The target was an AcrR-family DNA-binding transcriptional regulator from Mycobacteriales, possibly just one domain of it: MSSPSKAGRPRSADLDRALLVATQDLLAEVGYDRLSIETVAARCGAGKATVYRRWAGKSELVADAVAQLHGEYPEPDTGTLRGDLLLMSSIWLDPDSRRDAVVAGLLTAMAHDAGLREAVRVAVSEPHQAIFAAIVGRAVARGEVPAGRDLEMIGSVFPAVTFHHLTVLAAPVGKELVERIIDGVLMPALTWHEPTTRG

The starting design was an 89-residue minibinder: SELRRLVREAVVGMPADSVYGLIDQMFDPPDAAEDAIVAAGDESPEAKAERARIRAERQRLVRANDLYEEWVENGSEDALDEFLDVLGV

In silico complex, binder last:
């Protein structure tokens, strides 16, 4: 059943999405420092009030735009630790080169913008760590992983290696890198036990 | 009260897009000033107070915009009166 109020008017969620896409485009085009709320709003035929109603400021808008690039997908539950880690990491296998440019430019801005760091931490880093902890919790319950692993440290490895590749090495994050991180670092760090070590 | 009545008549008589543009001009939060505070890493009480002031100005812009929109969409005389209050008349 169609509604007259819906037939000729964009939905609020559609406008929110358009504003976030415009923010991503501007990040890739001019970088964080030159991005402005006014230009984002103008790209969507909107006024600044439309943006401020949704986001308190530039860093909050940008953090949500970056979170949208990561997408929304169900928490992985494939039945194995490795399967869950691969699915969680699949966001990085998107061939959209804009993502790499946006992330690389954002990392450099975070070096001098504490508000941006905090906004990204809340919008991106904390949710991803929560998913990681849930994945490992299920793996512990299945007997794949001993309890008591340092999940904060281990959970930081994938972001840290990908940031290094995008900034220092100027190299893309592809399937082989994702698998090398998972198989060569995360799985050993999570599943080890002390057969002959001290500790 | 005379000023308020004249402003009310002008606002009612203007095209809505012109009024939205006027709101944007009247409540122009200095976004660049906040950007500069953040880029400098300035966390002094003075910088925090200035950021709070800028955020309050953003909220006044949103409030003015929402009140005018309510008048445009629904004809709410109460919203128009509150809009005039926010304008300072």
């Amino acid at each position: 059943m169609s509604s007259p109020s819906k037939a000729g008017r964009p939905r609020s969620a559609d406008l929110d999405r358009a504003l976030l896409v415009a923010t991503q485009d501007l990040l890739a085009e001019v970088g964080y420092d030159r991005l402005s709320i006014e230009t984002v709003a103008a790209r969507c035929g909107a006024g600044k009030a439309t943006v401020y109603r949704r986001w308190a400021g530039k860093s909050e808008l940008v953090a949500d735009a970056v979170a949208q690039l990561h997408g929304e997908y169900p928490e992985p539950d494939t039945g194995t630790l490795r399967g869950d880690l691969l699915l969680m990491s699949s966001i990085w296998l998107d061939p959209d080169s804009r993502r790499d440019a946006v992330v690389a430019g954002l990392l450099t801005a975070m070096a001098h913008d504490a508000g941006l760091r905090e906004a990204v931490r809340v919008a991106v880093s904390e949710p991803h760590q929560a998913i990681f902890a849930a994945i490992v919790g299920r793996a512990v319950a299945r007997g794949e992983v001993p309890a008591g692993r340092d999940l904060e440290m281990i959970g930081s490895v994938f972001p840290a290696v990908t940031f290094h590749h995008l900034t220092v090495l100027a190299a893309p994050v592809g399937k082989e890198l994702v698998e090398r991180i998972i198989d060569g670092v995360l799985m050993p760090a999570l599943t080890w036990h002390e057969p002959t070590t001290r500790g | 009260s005379e000023l308020r009545r004249l402003v009310r008549e002008a606002v009612v008589g203007m095209p809505a897009d012109s009024v939205y543009g006027l709101i944007d001009q009247m409540f122009d939060p200095p976004d660049a000033a906040e950007d500069a505070i953040v880029a400098a890493g300035d966390e002094s009480p003075e910088a925090k107070a200035e950021r709070a002031r800028i955020r309050a100005e953003r909220q006044r812009l949103v409030r003015a915009n929402d009140l005018y929109e309510e008048w445009v969409e629904n004809g709410s005389e109460d919203a128009l009166d509150e809009f005039l209050d926010v304008l300072g008349v």

The site centred on the target's helical residues Lys48, Ala49, Tyr52 and Arg53, with Ala56 in a loop and Glu60 beyond it. From the binder's second helix, Asp28 formed a salt bridge with Lys48 and Asp31 hydrogen-bonded to Tyr52. From its third, Arg58, Leu61, Val62 and Asn65 lay against the site, flanked by salt bridges from Arg55 to Glu60 and from Asp66 to Arg53. Every structure and outcome I describe was computed, and none was confirmed by experiment.

Binding was modelled for L6A/E73A, which neither helped nor hurt. The binder's Leu6, in the first helix, and Glu73, in the third, had no lasting contact with the target, and neither did the alanines. Presumably the interface had little to lose here, and the starting design stayed in place.

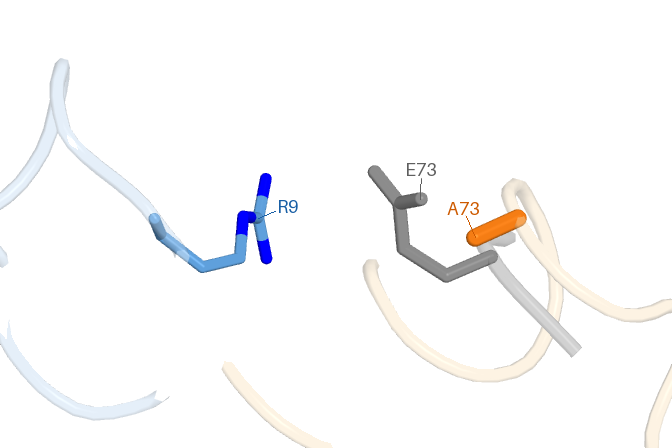
E73A near the target's Arg9, with the old side chain gray, the new one orange and target residues blue. Only one of the repeated predictions is pictured each time, with dashes for its possible hydrogen bonds; only those that persist from model to model count as bonds in the text.

R58L/L61T/E69A rendered the binder far less potent in the prediction. The binder's Arg58 had rested on Tyr52 and hydrogen-bonded to the backbone of Ala56, Leu61 had covered Lys48, Ala49 and Tyr52, and Glu69 had only grazed Arg53. The mutant could not be placed reliably. Leucine cannot make that side-chain hydrogen bond and threonine offers less nonpolar surface, so either loss may have mattered.

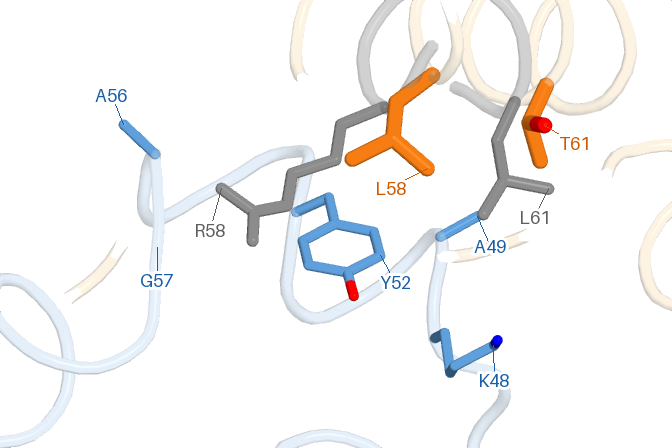
L61T and R58L laid onto the earlier pose, with the target's Lys48, Ala49, Tyr52 and Ala56.

My reading of the prediction was that D35Q/E69D weakened binding. In the binder's second helix, Asp35 had brushed the target's Lys58, whereas Gln35 leaned on it and hydrogen-bonded to the target's Tyr32. Asp69 stayed peripheral, skimming the target's Arg9 and Arg53. These contacts did not explain the decline.

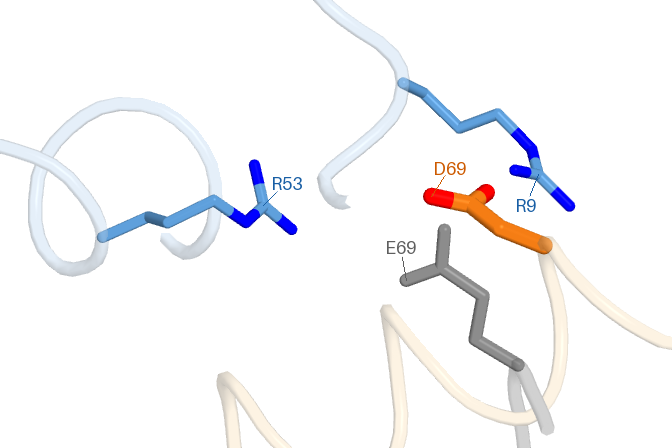
E69D with the target's Arg9 and Arg53.

For L61N/D66Q/E69D, the computed verdict was severely detrimental. No dependable pose emerged. Asparagine put a polar group where the binder's Leu61 had covered the site, glutamine removed the charge that paired Asp66 with the target's Arg53, and position 69 was again shortened. I could not apportion the damage among them.

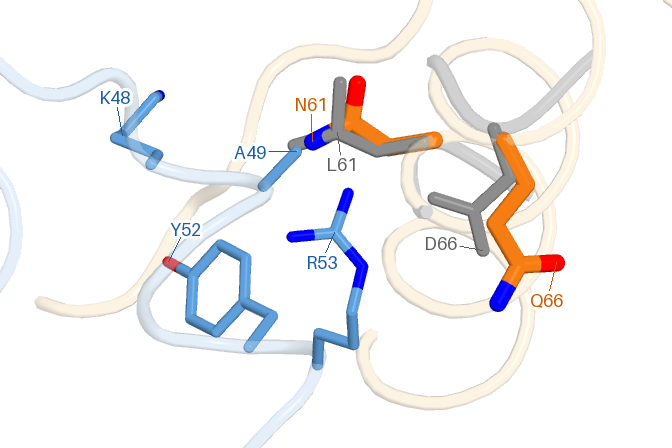
L61N and D66Q laid onto the earlier pose, with the target's Lys48, Ala49, Tyr52 and Arg53.

Binding was modelled for L61Y/V62Q, which hurt it badly. The binder's Val62 had nestled against Ala49, Tyr52 and Arg53, next to Leu61. With a bulky ring and a longer, polar side chain in their places, the complex became uncertain. I suspected that this patch suited compact, nonpolar residues.

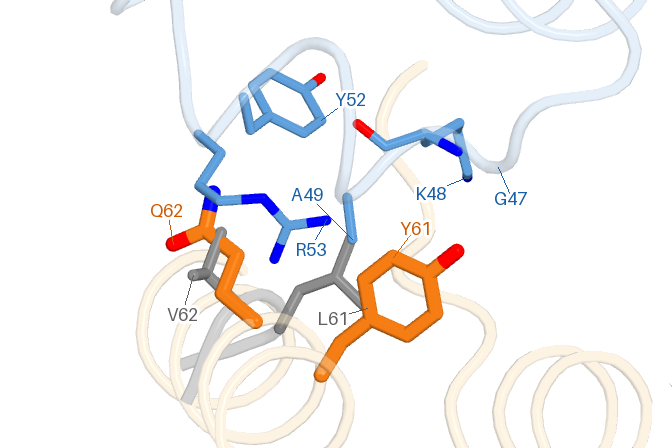
L61Y and V62Q with the target's Lys48, Ala49, Tyr52 and Arg53.

D24N/D31L/V62A left the binder with much lower predicted potency. The binder's Asp24 had lightly touched Gly47, Lys48 and Ala49, and it lost its charge. Leucine could not keep Asp31's hydrogen bond to Tyr52, and alanine would fill less of Val62's space. With no trustworthy pose, any of these remained a candidate.

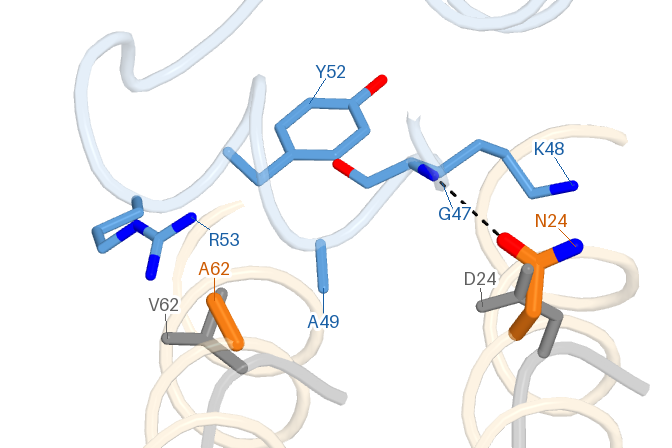
V62A and D24N with the target's Gly47, Lys48, Ala49, Tyr52 and Arg53.

I took from the prediction that D31L/E43D/D66S left binding about unchanged. The binder's Leu31 traded the Tyr52 hydrogen bond for packing against Lys48 and Tyr52, and Ser66 held Arg53 by a hydrogen bond instead of a salt bridge. In the loop, where Glu43 had made no stable contact, Asp43 just reached the target's Ala114 and Arg117.

The binder also shifted, so that its Asp24 and Phe27 engaged Lys48 while Leu61 came away. Gains may have offset losses. The mutant was not kept, but its tolerance of D31L pointed suspicion for the previous result toward V62A or D24N.

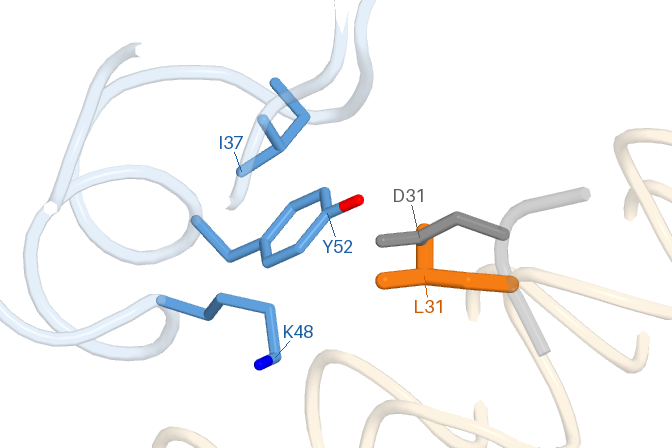
D31L with the target's Ile37, Lys48 and Tyr52.

The modelled verdict on V62P/E69P was strongly detrimental. Both prolines fell in the binder's third helix, replacing Val62's packing and Glu69's faint contact with Arg53, and no convincing complex formed. Proline lacks the backbone amide hydrogen that a helix uses, so the helix itself may have been distorted.

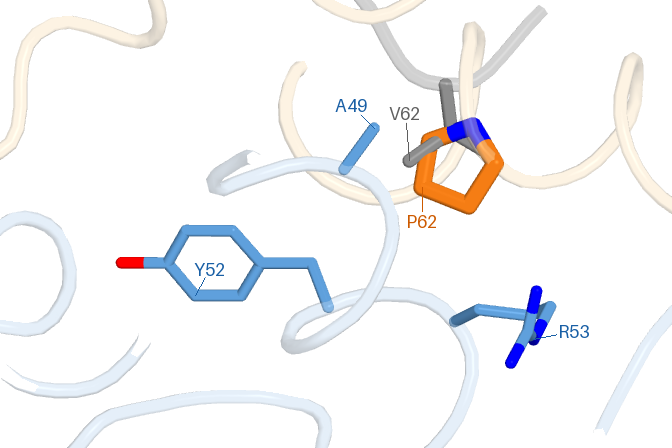
V62P with the target's Ala49, Tyr52 and Arg53.

Binding was computed for R58E/E73D, which hurt it greatly. The binder's Glu58 still lay on Tyr52, but the hydrogen bond to Ala56's backbone disappeared, as did Arg55's salt bridge to Glu60. A new bond from Asp24 to the Lys48 backbone did not compensate. Position 73 remained out of contact and had tolerated alanine, so R58E seemed the likelier cause. Glutamate cannot donate to a backbone carbonyl, and it brought negative charge toward the target's Glu60.

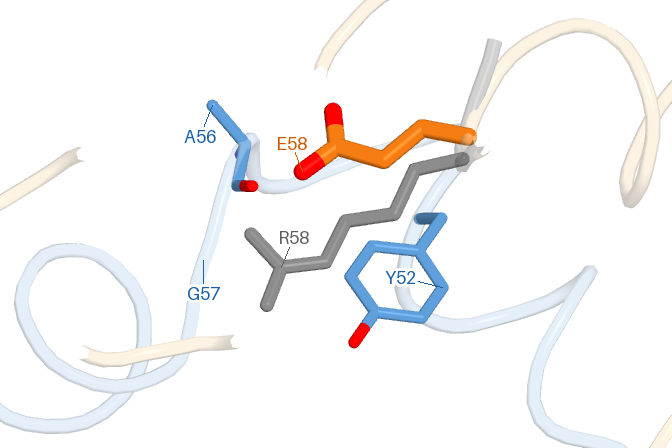
R58E with the target's Tyr52, Ala56 and Gly57.

E9A/P29A rendered the binder more potent in the prediction. Neither alanine held a contact with the target. The binder's Glu9, in the first helix, had made none either, and Pro29, in the second, had only skirted Lys48 and Tyr52. But the pose moved: Asp24 hydrogen-bonded to the Lys48 backbone, Phe27 settled onto Lys48 and Ala49, and Leu61 let go of the site.

Replacing a helical proline may have let the second helix seat better, although I could not separate the two mutations. This became the best design so far, and both were carried forward.

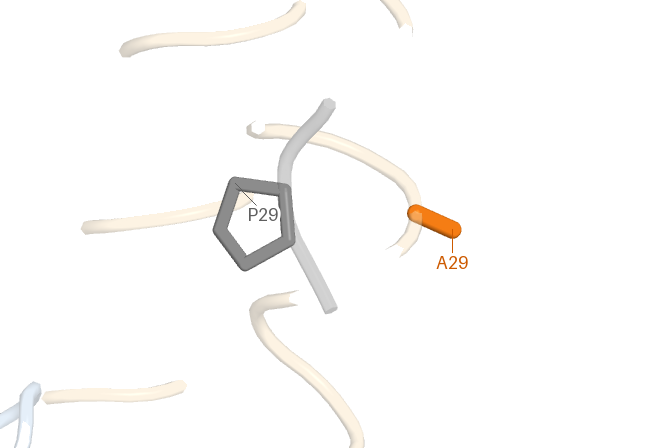
P29A, with the old binder laid onto the new pose and no target residue close enough to draw.

My expectation from the modelling was that D24E/E69R left binding much as it was. The binder's Glu24 kept aspartate's bond to the Lys48 backbone and extended its packing to Gly47. Arg69 put a positive charge near the target's Arg53, while an unfavorable approach between the binder's Asp28 and the target's Glu38 disappeared. These effects may have cancelled, and neither mutation was retained.

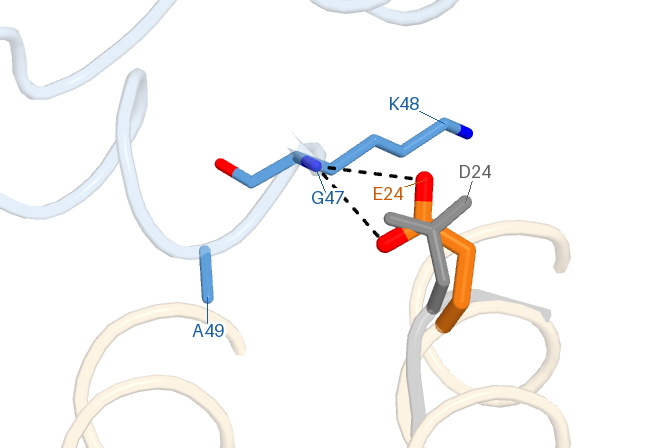
D24E with the target's Gly47, Lys48 and Ala49.

For G41A/E43I, the predicted verdict was inconsequential. In the best design so far, the binder's loop reached a second patch, where Gly41 grazed His112 and Glu43 formed a salt bridge with Arg117 and both packed against Ala114 and bonded to its backbone. Ala41 lost its contact, and Ile43 scarcely reached Ala114. Those attractive-looking interactions apparently contributed little, perhaps because water competes well at an edge.

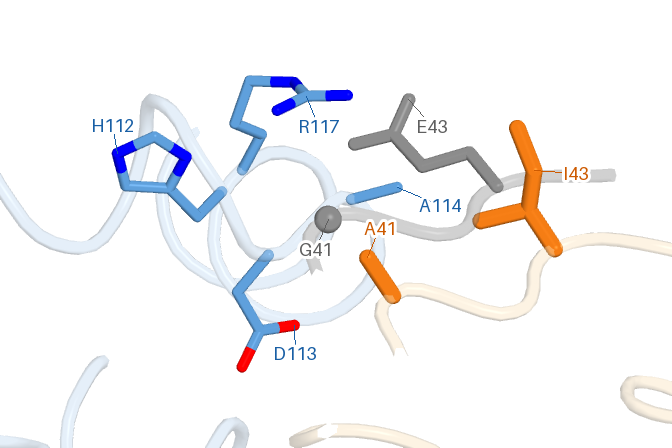
E43I and G41A with the target's His112, Asp113, Ala114 and Arg117.

Binding was modelled for D24A/F27A/Q59M, which hurt it severely. The binder's Asp24 had bonded to the Lys48 backbone, Phe27 had spread across Lys48, Ala49 and Tyr52, and Gln59, in the third helix, had bonded to the Tyr52 backbone. The replacements offered neither the ring nor comparable polar groups, which may explain why the mutant found no secure placement.

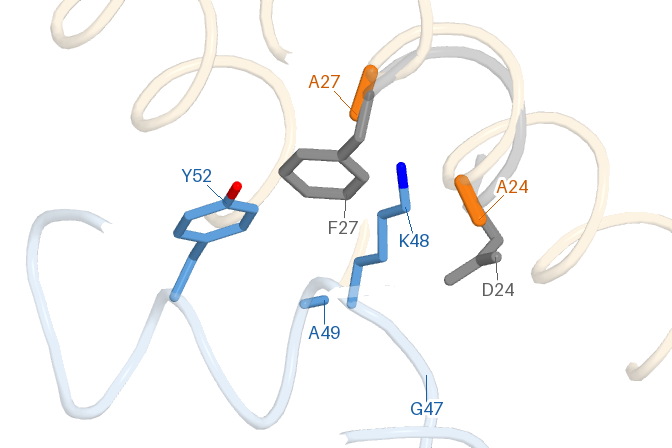
F27A and D24A laid onto the earlier pose, with the target's Gly47, Lys48, Ala49 and Tyr52.

L3R/K48A/R55K gave the binder greater predicted potency. Position 3 in its first helix and its own position 48 in the third made no persistent target contact before or after. Lys55 did what Arg55 had done, resting on Ala56 and pairing with Glu60. The contacts therefore did not account for the gain. All three mutations were carried into the new best design so far.

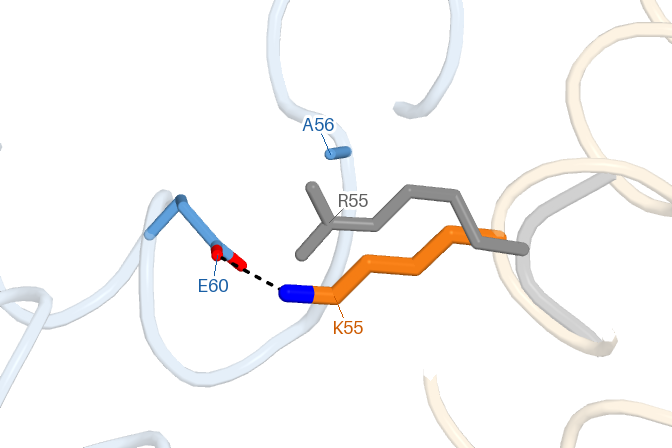
R55K with the target's Ala56 and Glu60.

I read the prediction as saying that F27S/V38A/E43H weakened binding drastically. The binder's Ser27 hydrogen-bonded to Lys48 but gave up the ring's broad packing. Ala38 loosened the second helix's hold on Asp113, and His43 kept only the packing on Ala114.

The pose shifted, bringing new contacts from the binder's Asp24, Arg58 and Leu61, but costing Asp31's packing on Tyr52 and the salt bridges from Arg51 to Asp113 and Lys55 to Glu60. Since position 43 had tolerated other replacements, I suspected the missing ring, without excluding V38A.

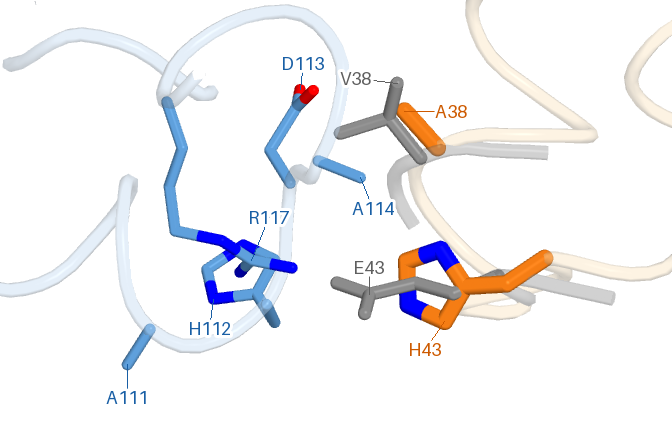
E43H and V38A with the target's His112, Asp113, Ala114 and Arg117.

The computed verdict on R58V/V62E was heavily detrimental. Valine could not supply the bond from the binder's Arg58 to the Ala56 backbone, and glutamate put a charge where Val62 had pressed against Tyr52 and Arg53. No credible pose was found, so a possible pairing with Arg53 apparently offered no rescue.

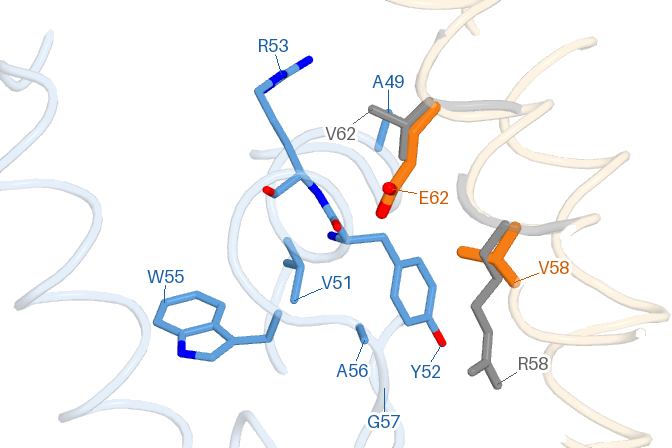
V62E and R58V laid onto the earlier pose, with the target's Ala49, Tyr52, Arg53 and Ala56.

Binding was modelled for L6R/Y20F/N65D, which made no real difference. The binder's position 6 stayed clear of the target. Phe20, in the second helix, touched the target's Ala7, where tyrosine had made no regular contact. Asp65 kept asparagine's packing on Ala49 and added a salt bridge to Arg53, perhaps of little value because Asp66 already paired with it. The mutant was not adopted.

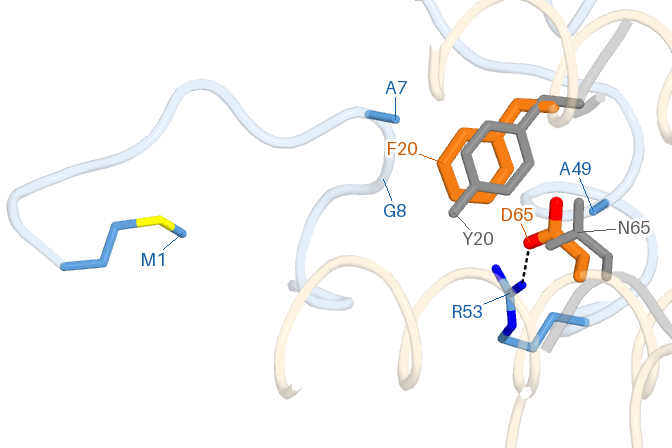
N65D and Y20F with the target's Ala7, Ala49 and Arg53.

The best design overall combined E9A/P29A with L3R/K48A/R55K. It had a confidently modelled interface and was predicted to bind far better than the start: SERRRLVRAAVVGMPADSVYGLIDQMFDAPDAAEDAIVAAGDESPEAAAERARIKAERQRLVRANDLYEEWVENGSEDALDEFLDVLGV

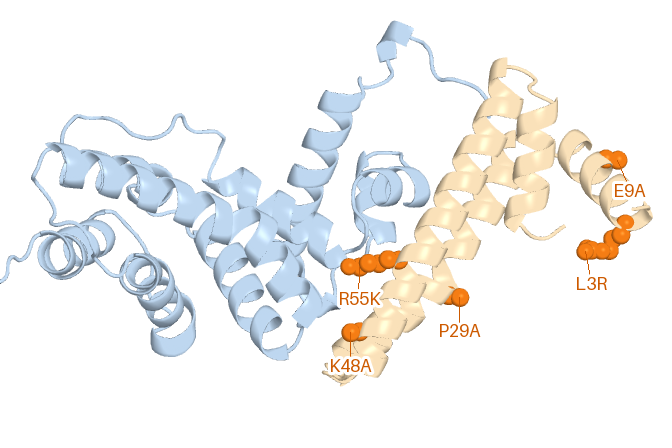
The final complex, with the target pale blue, the binder pale orange and side chains differing from the start as orange spheres.

So what did this target want? The predictions favored nonpolar cover over its Lys48, Ala49, Tyr52 and Arg53, from an aromatic ring at binder position 27 and a compact valine at 62, together with an arginine at 58 that could lie on Tyr52 and reach the Ala56 backbone. Every mutant that altered one of these fared far worse, though each carried other mutations too. Replacing Leu61 also accompanied large losses, but its contacts proved dispensable once the pose moved.

Around that core, the predictions favored acidic binder residues at 24 and 28 facing Lys48, a hydrogen-bonding residue at 66 facing Arg53, and a positive one at 55 facing Glu60. The binder's Val38 and Arg51 met Asp113, while positions 31, 43 and 65 allowed some variation. Alanine at 29, paired with alanine at 9, was preferred to the original residues. The changes to avoid were prolines in the contacting helices, shrinking the core side chains, and acids at 58 or 62. Extra contacts at the edges were no guarantee of better predicted binding.